Designing an antibody against RusA

The target is RusA: MAETITVTVPKALWMSENDRLHWQTKRRKTAALRALGAAEARRQHVPKLQAPVHVMARIKYPTATRADPNNANSTTKPLVDGFTDAGVWDDDDGTRVLGPDHRRAPGKAPKGCHVIEFIITSQAVPF

The starting antibody Fv, with its heavy and light chains each numbered sequentially: VH: QVQLQESGPGLVKPSQTLSLTCSFSGFSADDLVNWLGWIRQPSGKGLEWLAYIASDGSASYNPSLKSRLTISKDTSKNQVSLKITSVTAADTAVYFCARIYSLTLDYWGQGTLVTVSS VL: DIQMTQSTSSLSASVGDRVTITCRASQRISNLLAWYQQKPGKAVKLLIYYANRLQSGVPSRFSGSGSGTDYTLTISSLQQEDFATYFCQQYNDSPTTFGQGTKLEIK

Modelled complex:
Amino acid sequence: MAETITVTVPKALWMSENDRLHWQTKRRKTAALRALGAAEARRQHVPKLQAPVHVMARIKYPTATRADPNNANSTTKPLVDGFTDAGVWDDDDGTRVLGPDHRRAPGKAPKGCHVIEFIITSQAVPF
Amino acid sequence: QVQLQESGPGLVKPSQTLSLTCSFSGFSADDLVNWLGWIRQPSGKGLEWLAYIASDGSASYNPSLKSRLTISKDTSKNQVSLKITSVTAADTAVYFCARIYSLTLDYWGQGTLVTVSS
Amino acid sequence: DIQMTQSTSSLSASVGDRVTITCRASQRISNLLAWYQQKPGKAVKLLIYYANRLQSGVPSRFSGSGSGTDYTLTISSLQQEDFATYFCQQYNDSPTTFGQGTKLEIK
Repeated sequence: MAETITVTVPKALWMSENDRLHWQTKRRKTAALRALGAAEARRQHVPKLQAPVHVMARIKYPTATRADPNNANSTTKPLVDGFTDAGVWDDDDGTRVLGPDHRRAPGKAPKGCHVIEFIITSQAVPF
Repeated sequence: QVQLQESGPGLVKPSQTLSLTCSFSGFSADDLVNWLGWIRQPSGKGLEWLAYIASDGSASYNPSLKSRLTISKDTSKNQVSLKITSVTAADTAVYFCARIYSLTLDYWGQGTLVTVSS
Repeated sequence: DIQMTQSTSSLSASVGDRVTITCRASQRISNLLAWYQQKPGKAVKLLIYYANRLQSGVPSRFSGSGSGTDYTLTISSLQQEDFATYFCQQYNDSPTTFGQGTKLEIK
């Protein structure tokens, strides 16, 4: 069973692994991204998934320039931590969250933001 | 409560500049996730997005109108403004201000009619 | 630009009816689609976002469905206050674009 959480990330919060940010700025954006992830998961009424889960981040960029989507981890990891905070999966039973893995989505996001579709798949296998 | 209200001139002559102001309340213009935008609707026609302005002041414009549009905001007054230069009869429409959250328009003003006529 | 087409410009129905309004995108839009309700003299209301998520404060008789290029808004049991114009928005690509609207009228 797969669930989707879509998050629109304003440019002001976007971070790439290639960025050279002051540690205080990185801390502030990381906290804001985690809060955004939790708020979006709650607002979208995402049901609780049985762990372990895999997270795929499909990222629509606002520009056509080549960017390695794996560099988005600085943004997507805090967002996924926000999904944990919102209770999308159960942490107290040995929950495993695999990923996020990153892909670039086709097309362009509107200027001033990235649009991320998180595809979350339960990896639990019945006997 | 989130509220938005447009203010405009009602009547503008061709070739002049149309200026619109939106006053809003219930959220801050500095909010990192909420943006502001302008949409118009000619009589009996569909909606056309014009512009939006992000929390950091950066603007995005409909490419078909970009050369004539300027969006700006005044965070101290909770206002967003739109200017359209060199107006023609094709610019006659109801103009809406809206809040943009996650690229959707979750709160709208009631709209203000602007007529471009000699 | 992505064109959004609502093939029906006007639809007549009675209170209590199940009503379906359709919207077609000129290319795939990955469920980045919203539905709005417009009444004369009133502020436009957001009903549905991400194709099928109900906006807070919107009655549960409204629902959205679809994928790819074809999307629908359904009103399960039409009420007197639901007579309005309904339009879709794609926000998959810049510029964001709207359907031309479907007016829902009393039969």

All structures and binding effects here are computed, not measured.

How does light N92D fare against the starting design, our first baseline?

Result: It is predicted to fare far better, and becomes the baseline. In CDR-L3, Asn92 hydrogen bonds to target Lys60. Aspartate is similar in size but negatively charged, and turns that contact into a salt bridge, the likely source of the gain.

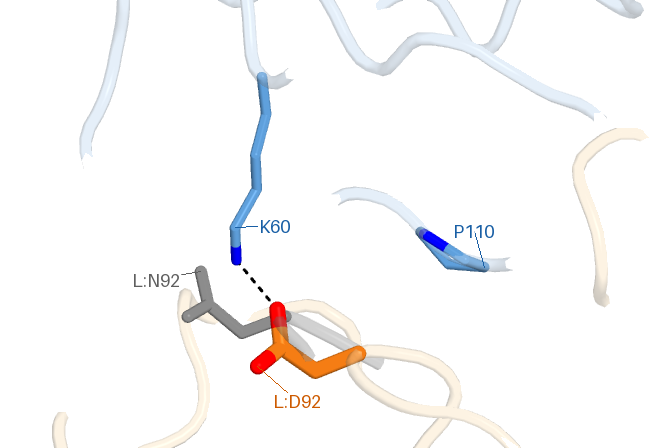
Light N92D near target Lys60 and Pro110, with the old side chain gray, the new one orange and target residues blue. These views use one predicted model apiece and draw its polar contacts as dashes; some don't hold up in repeat predictions, and the text doesn't count them.

Does heavy L32V make the antibody stickier?

Result: Yes, far stickier by prediction, and it is carried forward. In CDR-H1, Leu32 rests against target Leu13, while the shorter valine meets Pro10, Ala12 and Leu13. A compact side chain seems to fit this nonpolar patch better, though shifts elsewhere, including a new backbone hydrogen bond from heavy Ala59 to target Lys111, may contribute.

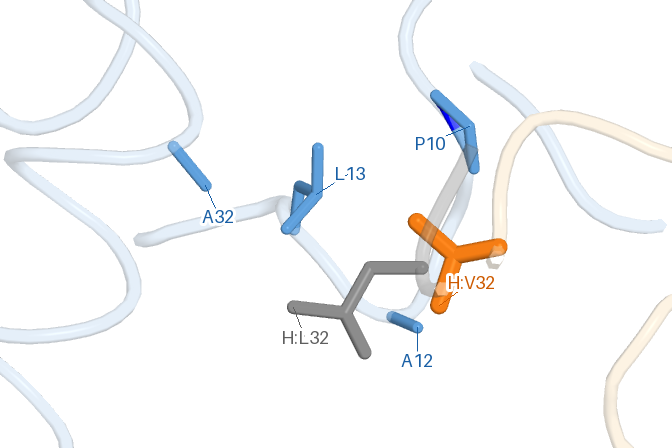
Heavy L32V near target Pro10, Ala12 and Leu13.

Does heavy Y101S give better affinity than the baseline has?

Result: No, predicted affinity is far poorer. Tyr101 in CDR-H3 hydrogen bonds to target Glu40 and lies against Arg43, both in a helix. Serine is probably too short to do either, although the variant has no reliable pose to inspect.

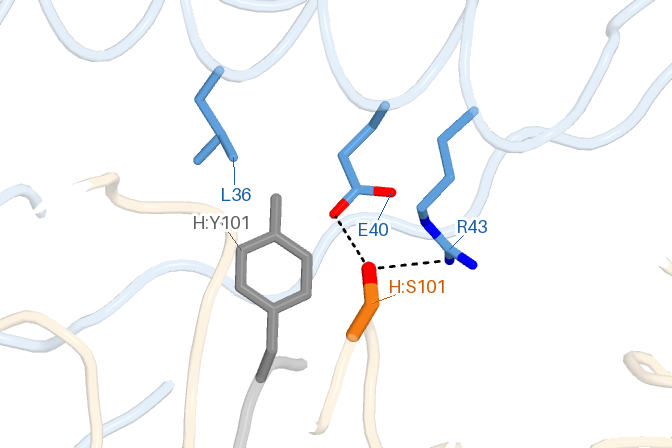
Heavy Y101S near target Leu36, Glu40 and Arg43.

How does a variant with light L32G, Y50D and R53G compare with the baseline?

Result: It is predicted to fare far worse. In the baseline, light Leu32 in CDR-L1 touches target Val115. In CDR-L2, Tyr50 packs against target Thr6 and Gln44 and hydrogen bonds to Thr8, while light Arg53 pairs with target Glu3 and hydrogen bonds to Gln44 and the Thr4 backbone. The variant cannot be placed with confidence. Losing so much side chain probably strips these contacts, but no single mutation can be blamed.

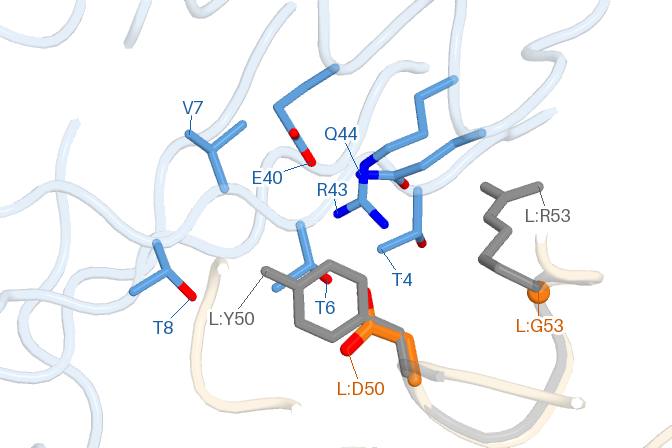
Light Y50D and R53G laid onto the baseline pose, near target Thr4, Thr6, Thr8 and Gln44.

Does light Y49L make the antibody stickier?

Result: No, it is modelled as less sticky. This framework tyrosine hydrogen bonds to target Arg43, backbone included, and packs against Arg43 and Gln44. Leucine keeps only the Gln44 contact. New bonds form elsewhere, but apparently do not make up for the missing ring and hydroxyl.

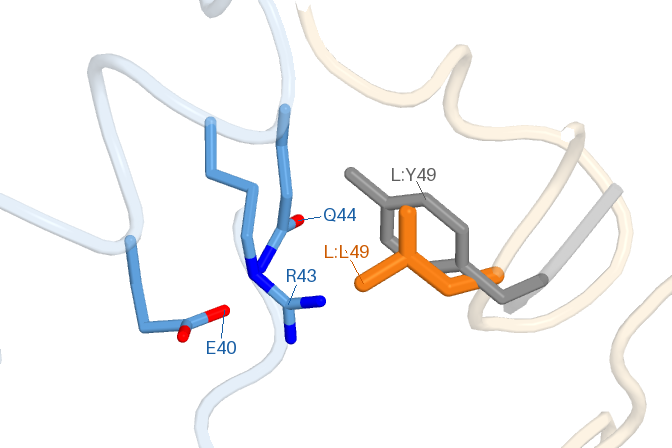
Light Y49L near target Glu40, Arg43 and Gln44.

Do light Y50T, R53Y and Q55D together improve affinity?

Result: No, computed affinity is far poorer, and no dependable pose emerges. Within CDR-L2, threonine removes the ring that lies on target Thr6 and Gln44, tyrosine removes the positive charge facing Glu3, and aspartate replaces a glutamine that only grazes Arg43. The trial does not separate their effects.

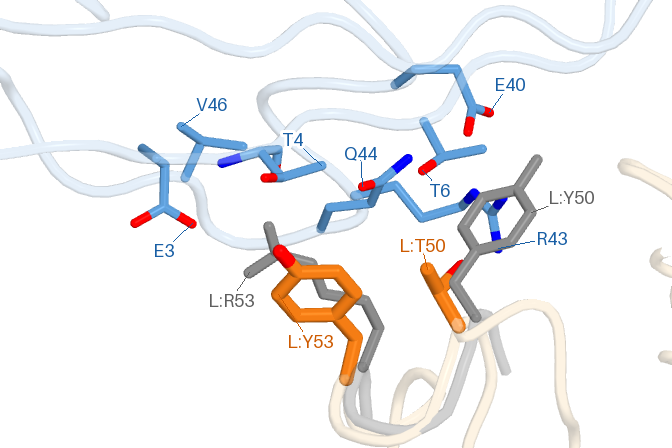
Light R53Y and Y50T laid onto the baseline pose, near target Glu3, Thr6 and Gln44.

How does heavy V32P fare against the baseline?

Result: About equally in the prediction, so valine stays. Proline covers the same target residues, Pro10, Ala12 and Leu13, supporting the idea that this patch suits a compact nonpolar side chain. Elsewhere, light Arg53 trades its salt bridge with target Glu3 for a hydrogen bond to the Gln44 backbone.

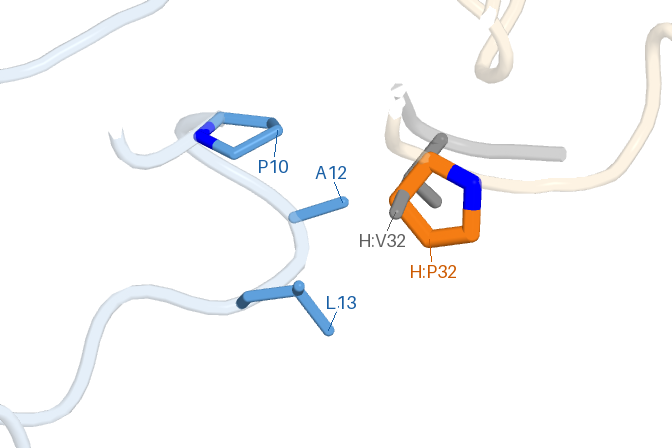
Heavy V32P near target Pro10, Ala12 and Leu13.

Do heavy V32L, heavy L36Q and light R53K make the antibody stickier?

Result: No, it is predicted to be less sticky. Heavy Leu32 touches target Leu13 and Arg28 but gives up Pro10 and Ala12. Light Lys53 only brushes target Thr4 and Gln44, and heavy position 36 in CDR-H1 has no lasting contact before or after. Leucine's earlier showing at heavy 32 makes it a suspect, though the other mutations may contribute.

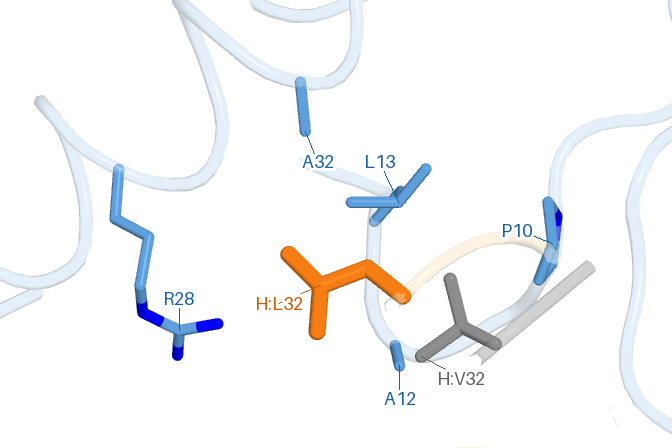
Heavy V32L near target Pro10, Ala12, Leu13 and Arg28.

Does light R53S alone give better affinity?

Result: No, predicted affinity is far poorer. Serine loses arginine's bonds to target Glu3, Thr4 and Gln44, and scarcely reaches Gln44 at all. Light Tyr49 and Tyr50 also lose contacts, suggesting that a long side chain here helps seat its neighbours.

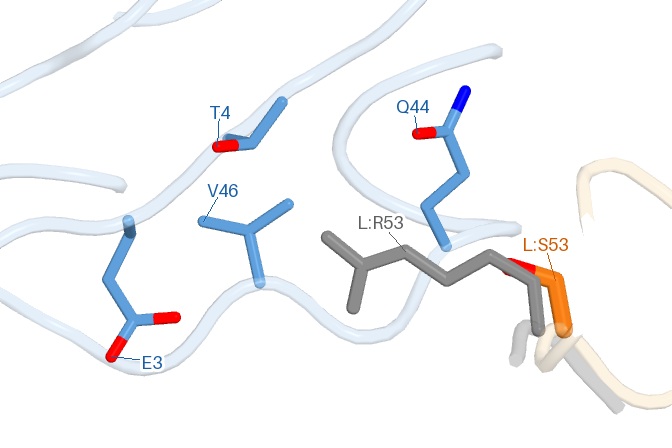
Light R53S near target Glu3, Thr4 and Gln44.

How does light D92S compare with the baseline?

Result: It is predicted to fare about equally, so aspartate stays. Serine keeps the backbone hydrogen bond to target Lys60 and replaces the salt bridge with a hydrogen bond. Neighbouring light Asp93 now pairs with that lysine, which may explain why losing the charge is tolerated.

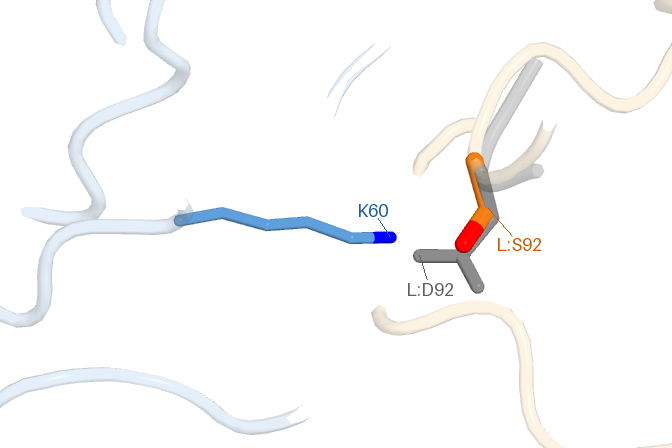
Light D92S near target Lys60.

Does light R53K alone make the antibody stickier?

Result: No, it is modelled as about equally sticky, and arginine stays. Lysine still hydrogen bonds to the target's Thr4 backbone and lies against Gln44, though the Glu3 salt bridge and Gln44 hydrogen bond are gone. Reaching this site with a long, basic side chain seems to matter more than those particular bonds.

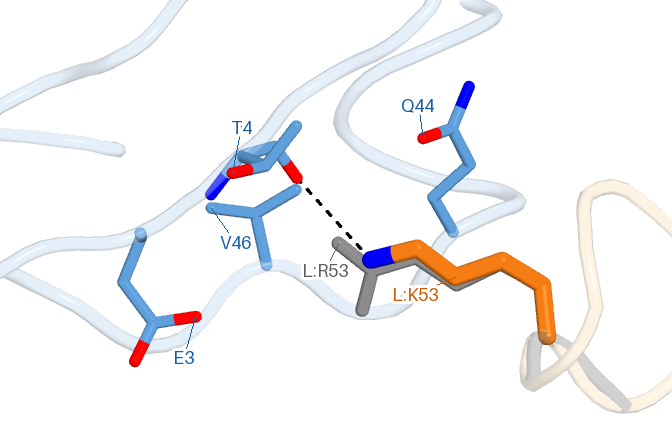
Light R53K near target Glu3, Thr4 and Gln44.

Do heavy Y52V, light R53S and light Q55D improve affinity?

Result: No, computed affinity is far poorer, and the pose is uncertain. Heavy Tyr52 in CDR-H2 hydrogen bonds to the target's Lys111 backbone, which valine's side chain cannot do. Light Gln55 has only a glancing contact with target Arg43 to lose. Since R53S is very costly alone, the other mutations cannot be judged here.

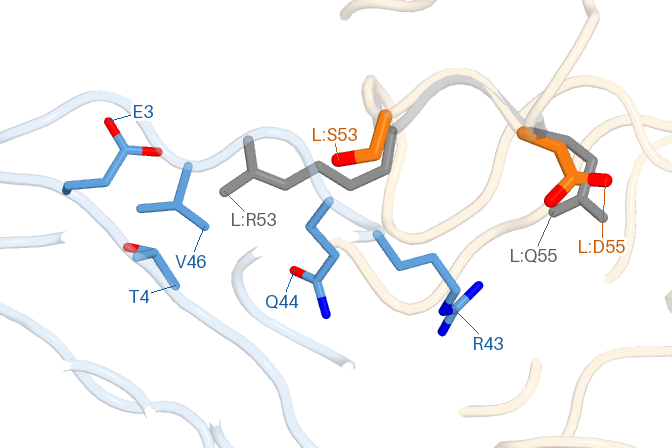
Light R53S and Q55D laid onto the baseline pose, near target Glu3, Thr4, Arg43 and Gln44.

How does light D92Y fare against the baseline?

Result: It is predicted to fare far worse. Tyrosine cannot form aspartate's salt bridge with target Lys60, but neither can the tolerated serine, so the ring's bulk may be the problem. Without a trustworthy pose, that remains an inference.

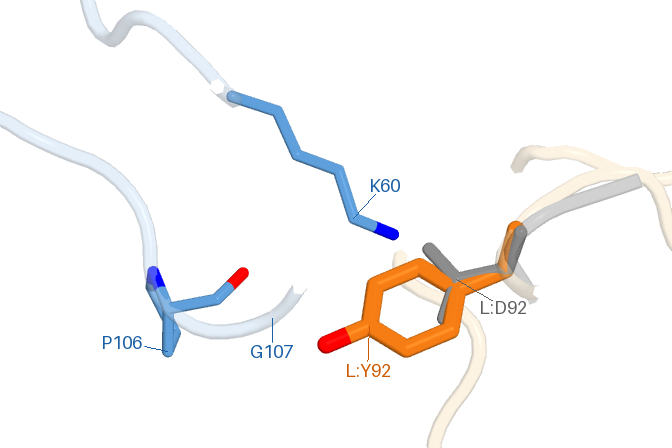
Light D92Y laid onto the baseline pose, near target Lys60, Pro106 and Gly107.

Do heavy S58D, light L32Q and light S94T make the antibody stickier?

Result: Yes, it is predicted to be stickier, and all three enter the baseline. In CDR-H2, heavy Ser58 has no stable contact, whereas aspartate forms a salt bridge with target Lys11. Light Gln32 trades leucine's packing on target Val115 for faint contact with Thr6 and Val115, and light Thr94 in CDR-L3 skims target Pro110 as serine does. The new charge pair is a plausible cause, but it is not tested alone.

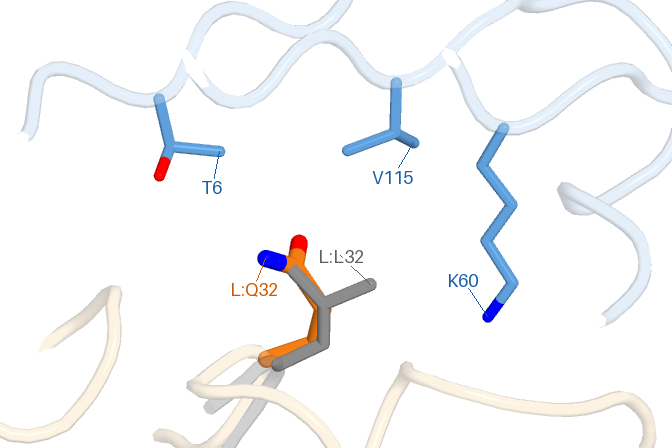
Light L32Q near target Thr6, Lys60 and Val115.

The best design overall carries heavy L32V and S58D with light L32Q, N92D and S94T, and is predicted to bind far better than the start: VH: QVQLQESGPGLVKPSQTLSLTCSFSGFSADDVVNWLGWIRQPSGKGLEWLAYIASDGDASYNPSLKSRLTISKDTSKNQVSLKITSVTAADTAVYFCARIYSLTLDYWGQGTLVTVSS VL: DIQMTQSTSSLSASVGDRVTITCRASQRISNQLAWYQQKPGKAVKLLIYYANRLQSGVPSRFSGSGSGTDYTLTISSLQQEDFATYFCQQYDDTPTTFGQGTKLEIK

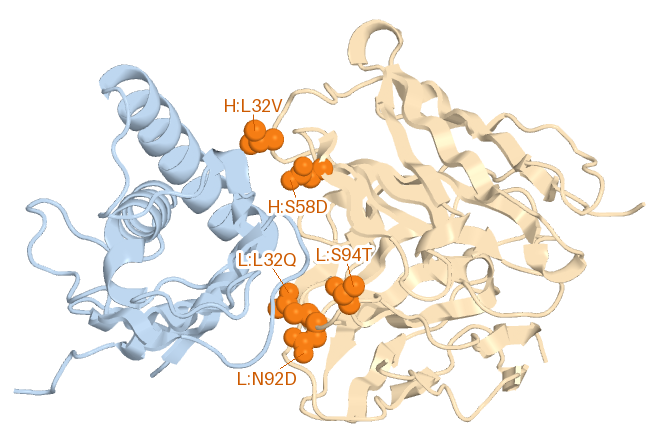
The final complex, with the target pale blue, the antibody pale orange and side chains that differ from the start as orange spheres.

Against RusA, the predictions favor tyrosines at heavy 101 and light 49, offering rings and hydroxyls to the target helix bearing Glu40, Arg43 and Gln44. They favor arginine or lysine at light 53 to reach target Thr4 and Gln44, and compact valine or proline at heavy 32 for the Pro10, Ala12 and Leu13 patch. Target Lys60 appears to want an acidic partner, either light Asp92 or, with serine there, light Asp93. Light Tyr50, heavy Tyr52 and heavy Asp58 also make modelled contacts, but are changed only alongside other positions, so their individual worth is less certain.

The predictions argue against serine at heavy 101 or light 53, leucine at heavy 32 or light 49, asparagine or bulky tyrosine at light 92, and replacing light Tyr50 and Arg53 together.